Mutating a minibinder against a four helix bundle protein

The target is a four helix bundle protein from a Candidatus Saccharibacteria bacterium.

Target sequence: MGIESNQPAKSYRDLTTWQSARVLCLTVYQLTADFPAQEQFGLISQMRRAAVSTPSNIAEGFGRQTAKEKQQFYHHALGSLFELETQADIAAELAFIPDSRLAELVQEIESCRRKLLALIKANQRNFPNRKSLIPNR

Starting binder sequence: SRIEEIIRQFDTYEDLLNYIGRLEDSGEAGSDEAFEAVVTAAEEGEDDLDELYDQLVRIFEAA

Predicted structure:
């Protein structure tokens, strides 16, 4: 899947939204590995669950056939992403996340959210009718 | 340009946005503005693809 490709996504793995969610999930696992041990069943567990849920629901939505079904899963992914964002804010205020890594995490959340919101909006709207040929400009 | 030819070939906003997202991730200049233009078109229900494609071409040419 390169910039010269004009083919539709064949797998959820071809979706940049999923790819961003995957990267975010890995970052969350790396960062939470260094959280205080007493958070094992607190923020560590909660953040990892939300982080995994995000790409999982994107993949599930990709596999659904109707726009309505896709919307259900994409909105669940968005909900998980908002939950994770809140948890990241809390972890940052508690100084569980090194300052050197916080900007990276924030940027990855923002990138994933932007792409996911765009995917939701795109799925809600029919592309204009293409019965006639699109003229060369 | 190759990008300008490719963007005209997609049949859905999802596929067009995914292509532009790949361009943005690869560092292609103008991709962030192009991405937002397509999102806006989808939100507003733009029916004139010619206007959208012209806008995208201008964005990539200016980049």
């Amino acid at each position: 899947m390169g910039i010269e490709s004009n083919q539709p996504a064949k797998s959820y793995r071809d979706l940049t939204t999923w790819q961003s969610a995957r990267v975010l999930c890995l970052t969350v696992y790396q960062l939470t590995a260094d959280f205080p041990a007493q958070e094992q069943f607190g923020l560590i567990s909660q953040m990892r669950r939300a982080a995994v849920s995000t790409p999982s629901n994107i993949a599930e939505g990709f596999g659904r056939q109707t726009a309505k079904e896709k919307q259900q899963f994409y909105h669940h992914a968005l909900g998980s992403l908002f939950e994770l964002e809140t948890q990241a804010d809390i972890a940052a205020e508690l100084a569980f996340i090194p300052d050197s890594r916080l900007a990276e995490l924030v940027q990855e959340i923002e990138s994933c959210r932007r792409k996911l919101l765009a995917l939701i909006k795109a799925n809600q709207r029919n592309f204009p009718n293409r019965k006639s040929l699109i003229p060369n400009r | 340009s190759r990008i300008e030819e490719i963007i005209r070939q997609f049949d859905t906003y999802e596929d067009l946005l995914n292509y532009i997202g790949r361009l943005e991730d690869s560092g292609e200049a103008g991709s962030d503005e192009a991405f937002e233009a397509v999102v806006t078109a989808a939100e507003e229900g733009e029916d004139d693809l010619d206007e959208l494609y012209d806008q995208l071409v201008r964005i990539f040419e200016a980049a």

All structures and binding outcomes here are computed predictions, with no affinity measurements behind them.

What does F to W at position 10 of the binder do? It is predicted to weaken binding. This loop residue keeps its contact with target N6 and now also reaches Q7 and P8, so the contacts alone do not explain the setback.

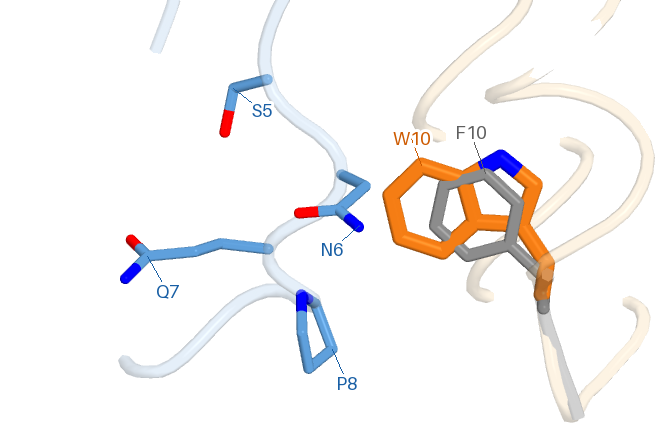
F to W at position 10 beside target N6, Q7 and P8, with the old side chain gray, the new one orange and target residues blue. Here and below, any dashes link polar atoms that lie close in one sampled model; the description keeps to bonds found in a majority of the models.

How does L to V at position 17 fare? Predicted binding stays about the same, and L17 is retained. Either side chain rests against target A118 from helix 2, suggesting that a smaller hydrophobic residue can do this job.

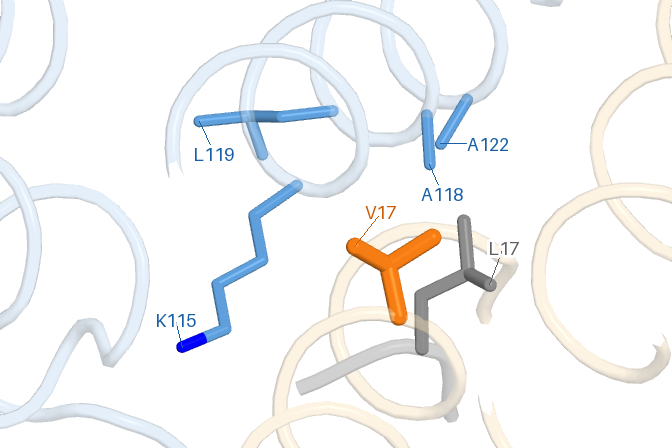
L to V at position 17, near target A118, L119 and A122.

What happens with F to Y at position 35 together with D to E at position 50? The pair is predicted to weaken binding. In helix 3, F35 lies against target R114, K115 and A118, whereas Y35 meets only R114. Position 50, in helix 4, makes no lasting target contact either way. The added hydroxyl may suit this patch poorly, though neither mutation is tested alone.

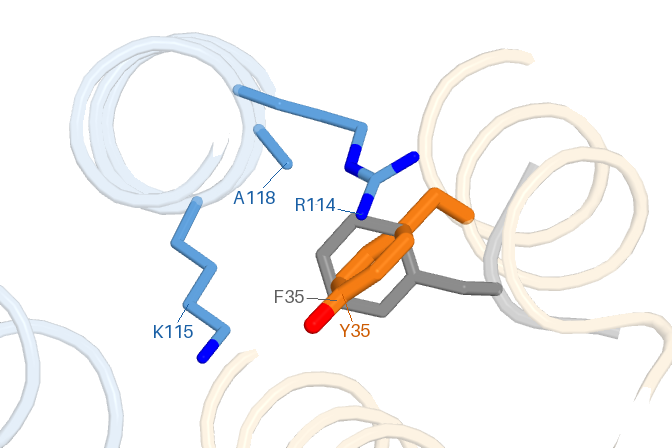
F to Y at position 35, facing target R114, K115 and A118.

What follows from D to W at position 15 plus G to T at position 45? This combination is predicted to weaken binding greatly. Beforehand, D15 in helix 2 touches target P8, and the binder's loop residue G45 grazes target R125. The mutant cannot be placed reliably on the target. A bulky ring or a less flexible loop could be responsible, but their effects cannot be separated.

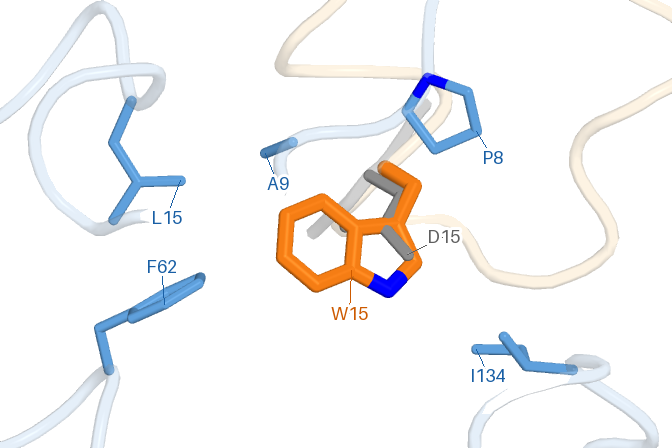
D to W at position 15, with target P8, A9 and L15.

How does the binder respond to F to W at position 35? Binding is predicted to weaken. W35 still meets target R114, K115 and A118, but binder V39 loses target A118, and binder Y13 and L49 lose target P128. The larger ring may keep its own partners at the expense of the surrounding fit.

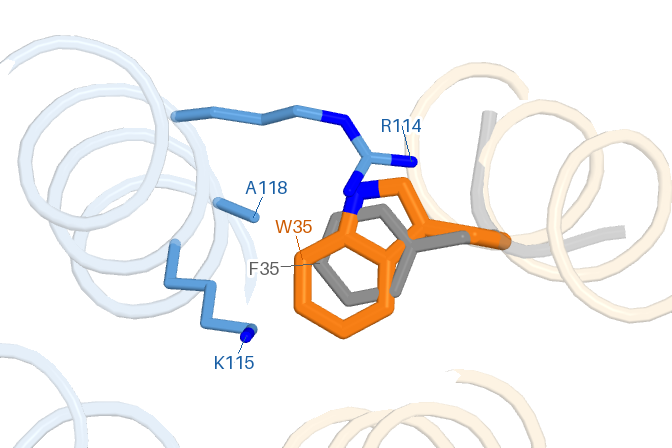
F to W at position 35, beside target R114, K115 and A118.

What about D to H at position 15? This mutation is predicted to weaken binding. Contact with target P8 survives, but binder R2 and Y19 lose their hydrogen bonds to the backbone of target E4 and I3, respectively, and binder R22 parts from target M1. Replacing the small acid with a ring appears to loosen the hold on the target's N-terminal stretch.

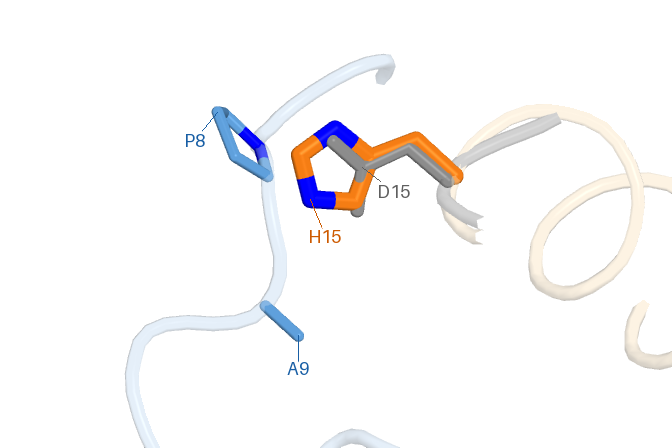
D to H at position 15, next to target P8 and A9.

What is the effect of V to F at position 39? It is predicted to weaken binding sharply. V39 in helix 3 sits against target A118, and no dependable bound arrangement emerges for the mutant. Alanine lets a neighboring helix approach closely, which probably leaves too little room for a phenyl ring.

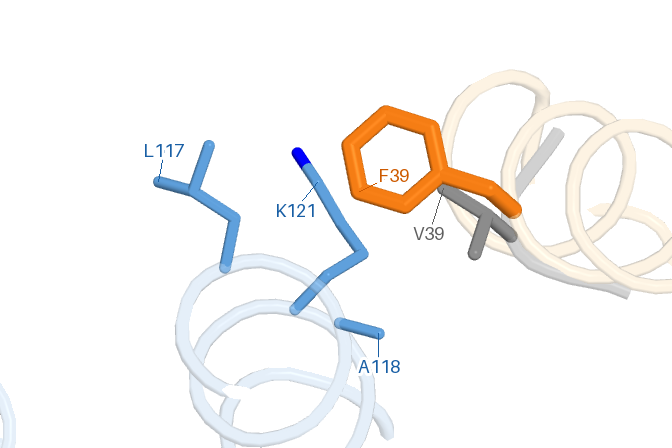
V to F at position 39, with target L117, A118 and K121.

Where does D to S at position 32 lead? It is predicted to strengthen binding, and this mutant replaces the starting sequence as the best design so far. In helix 3, the backbone of D32 forms a hydrogen bond with target R114, while S32 only brushes that residue. Binder R2 also loses its hydrogen bond to target E4. These losses leave the gain unexplained.

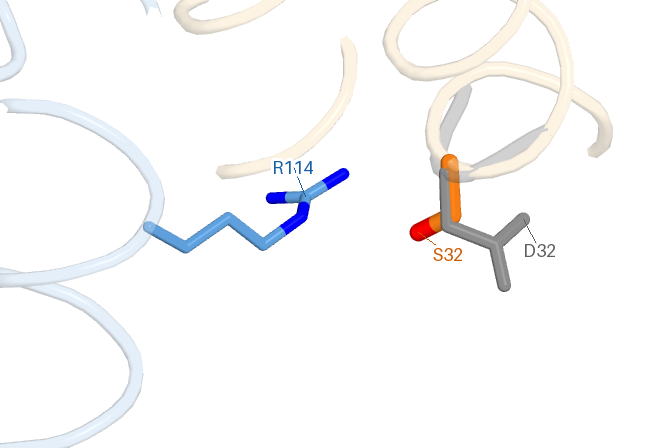
D to S at position 32, beside target R114.

With S32 in place, what does G to S at position 21 do? Binding is predicted to strengthen, so S21 joins the best design so far. Glycine hardly reaches target T16, whereas serine lies against it and forms a hydrogen bond. Giving this helix 2 position a side chain plausibly fills a gap, and replacing flexible glycine may also steady the helix.

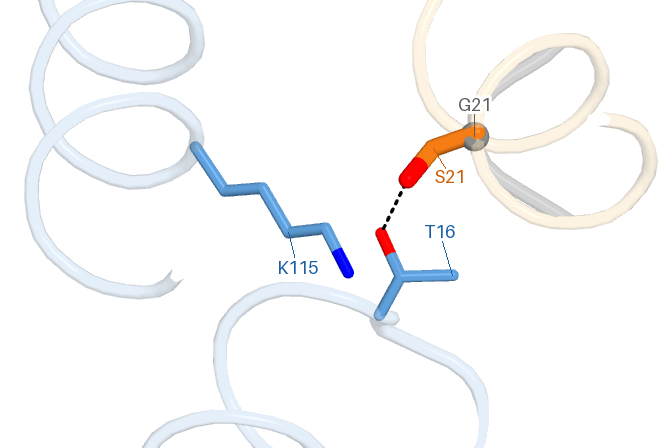
G to S at position 21, near target T16 and K115.

What comes of combining E to L at position 24 with F to L at position 35? Together they are predicted to weaken binding severely, leaving no trustworthy model of the complex. In the best design so far, E24 in helix 2 forms a salt bridge with target R114, and binder F35 covers target R114 and A118. Removing both a charge partner and an aromatic surface from that arginine may be the cause, with each mutation's share unknown.

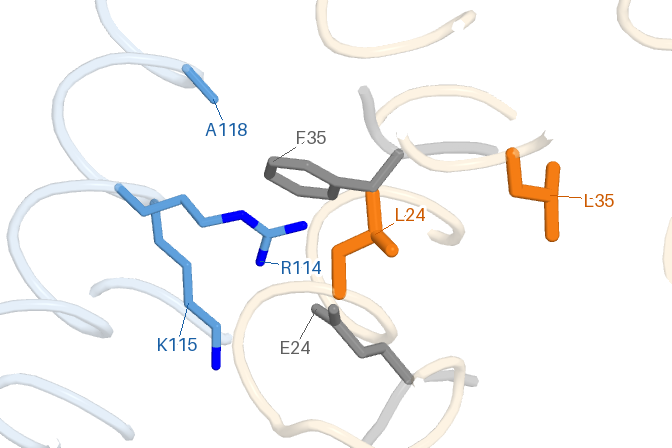
E to L at position 24 and F to L at position 35, laid onto the earlier design's pose beside target R114, K115 and A118.

How do Y to L at position 19 and L to M at position 49 fare together? Predicted binding is essentially unchanged, and neither is kept. Y19 in helix 2 touches target I3 and hydrogen bonds to its backbone, while L19 meets target N6 instead. In helix 4, M49 gives up the leucine's contacts with target F127, P128 and R130. The binder shifts, bringing its I6 against target I3 and its F10 against target Q7 and P8, which may offset the losses.

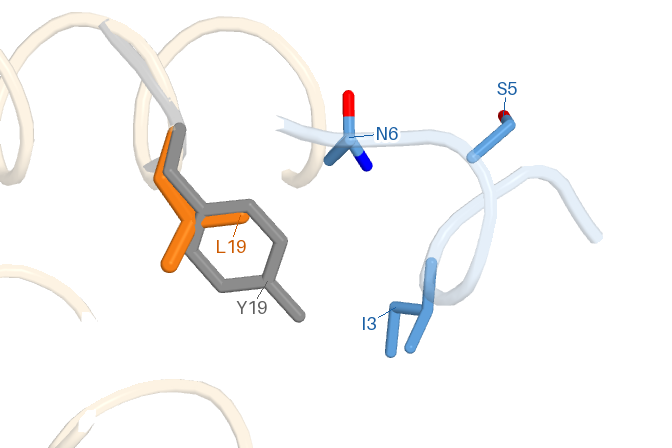
Y to L at position 19, with target I3, S5 and N6.

What does S to N at position 21 bring? It is predicted to weaken binding. Asparagine preserves the hydrogen bond to target T16 and also reaches K115. Farther away, binder residues 45 to 47 gain polar contacts with target R125, while binder R22 loses target M1 and binder Y13 loses target P128. That trade may be unfavorable, but the local contacts offer no clear cause.

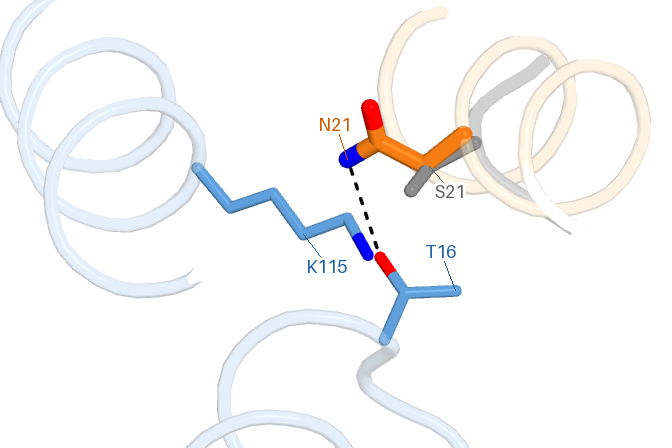
S to N at position 21, facing target T16 and K115.

What results from E to P at position 14 along with E to V at position 28? The pair is predicted to strengthen binding, and both enter the best design so far. E14 contacts target L119, A122 and N123, of which proline keeps only A122. In a binder loop, V28 skims target I3, where glutamate had no lasting partner. Proline may stiffen the start of helix 2, and valine may suit the nonpolar isoleucine, but neither can be credited alone.

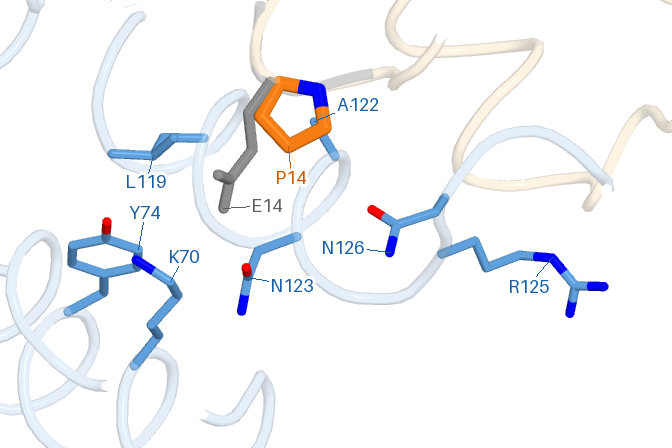
E to P at position 14, near target L119, A122 and N123.

How does A to N at position 42 turn out? Binding is predicted to weaken by a wide margin. A42 in helix 3 makes only glancing contact with target K121, A122 and R125. Asparagine adds hydrogen bonds to R125 and the backbone of K121, yet binder V39 loses target A118. The larger side chain may wedge the helices apart, costing more than those bonds return.

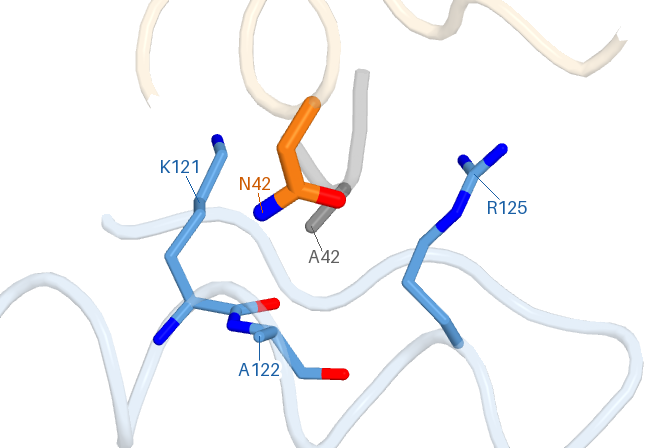
A to N at position 42, with target K121, A122 and R125.

What happens on changing D to S at position 11? Predicted binding holds about level, so D11 stays. This loop aspartate only grazes target F127, and serine has no persistent target contact, so there seems to be little at stake.

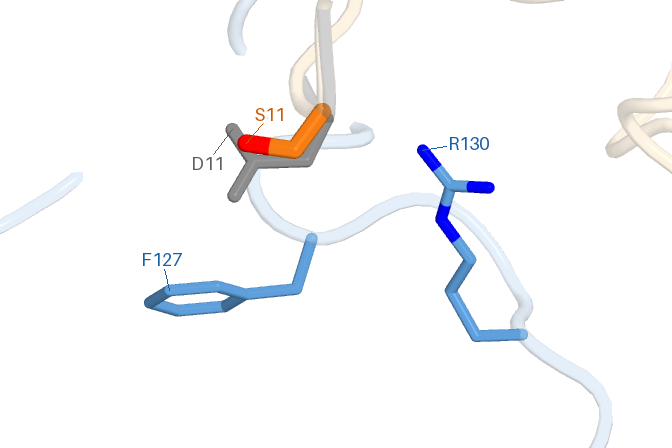
D to S at position 11, near target F127 and R130.

What does S to L at position 21 do? It leaves predicted binding much the same, and S21 is retained. Leucine cannot hydrogen bond to target T16 through its side chain, but it rests on T16 and K115, while binder L17 gains target L119 and A122. Added nonpolar contact may compensate, suggesting that neither small size nor that hydrogen bond is essential.

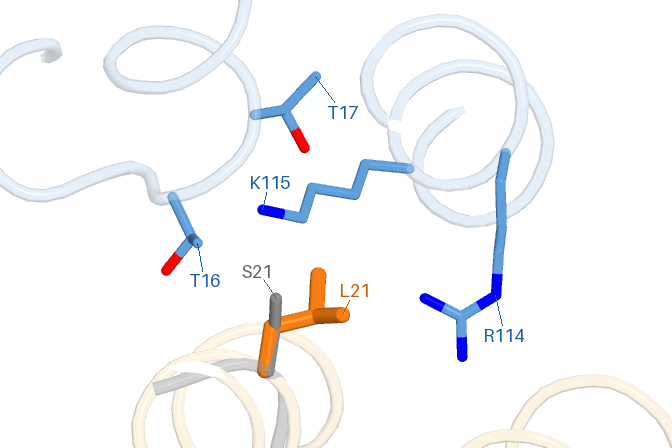
S to L at position 21, beside target T16, R114 and K115.

The best design overall carries E to P at position 14, G to S at position 21, E to V at position 28 and D to S at position 32. Together these mutations are predicted to strengthen binding greatly over the start, and the interface is modelled with confidence.

Final binder sequence: SRIEEIIRQFDTYPDLLNYISRLEDSGVAGSSEAFEAVVTAAEEGEDDLDELYDQLVRIFEAA

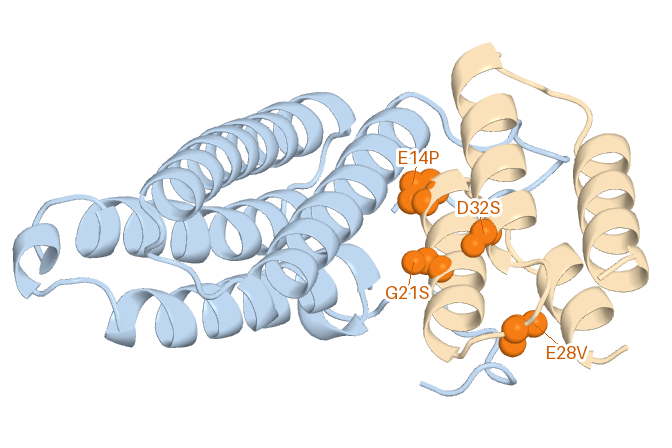
The whole final complex, with the target pale blue, the binder pale orange and the side chains that differ from the start as orange spheres.

The predictions favor a binder whose helices 2 and 3 fit closely against the target helix bearing R114 through A122. That means modest hydrophobic side chains at binder positions 17 and 39 against target A118, phenylalanine at binder position 35 and alanine at 42. Acids surround this patch, with binder E24 and E36 pairing with target R114, binder D25 with target K115, and binder E43 with target K121.

Beside it, binder N18 hydrogen bonds to target D14 and T16, and binder position 21 does better with serine or leucine than with glycine or asparagine. Binder R2, I6, Q9, F10, D15 and Y19 hold the target's N-terminal stretch, while binder Y13 and L49 meet target F127, although positions 19 and 49 tolerate a joint change. Serine at binder position 32 is favored, as is proline at 14 together with valine at 28.

The predictions disfavor bulkier replacements at binder positions 10, 15, 35, 39 and 42, and the joint loss of binder E24 and F35. Against this target, extra contacts or hydrogen bonds do not by themselves mean stronger predicted binding.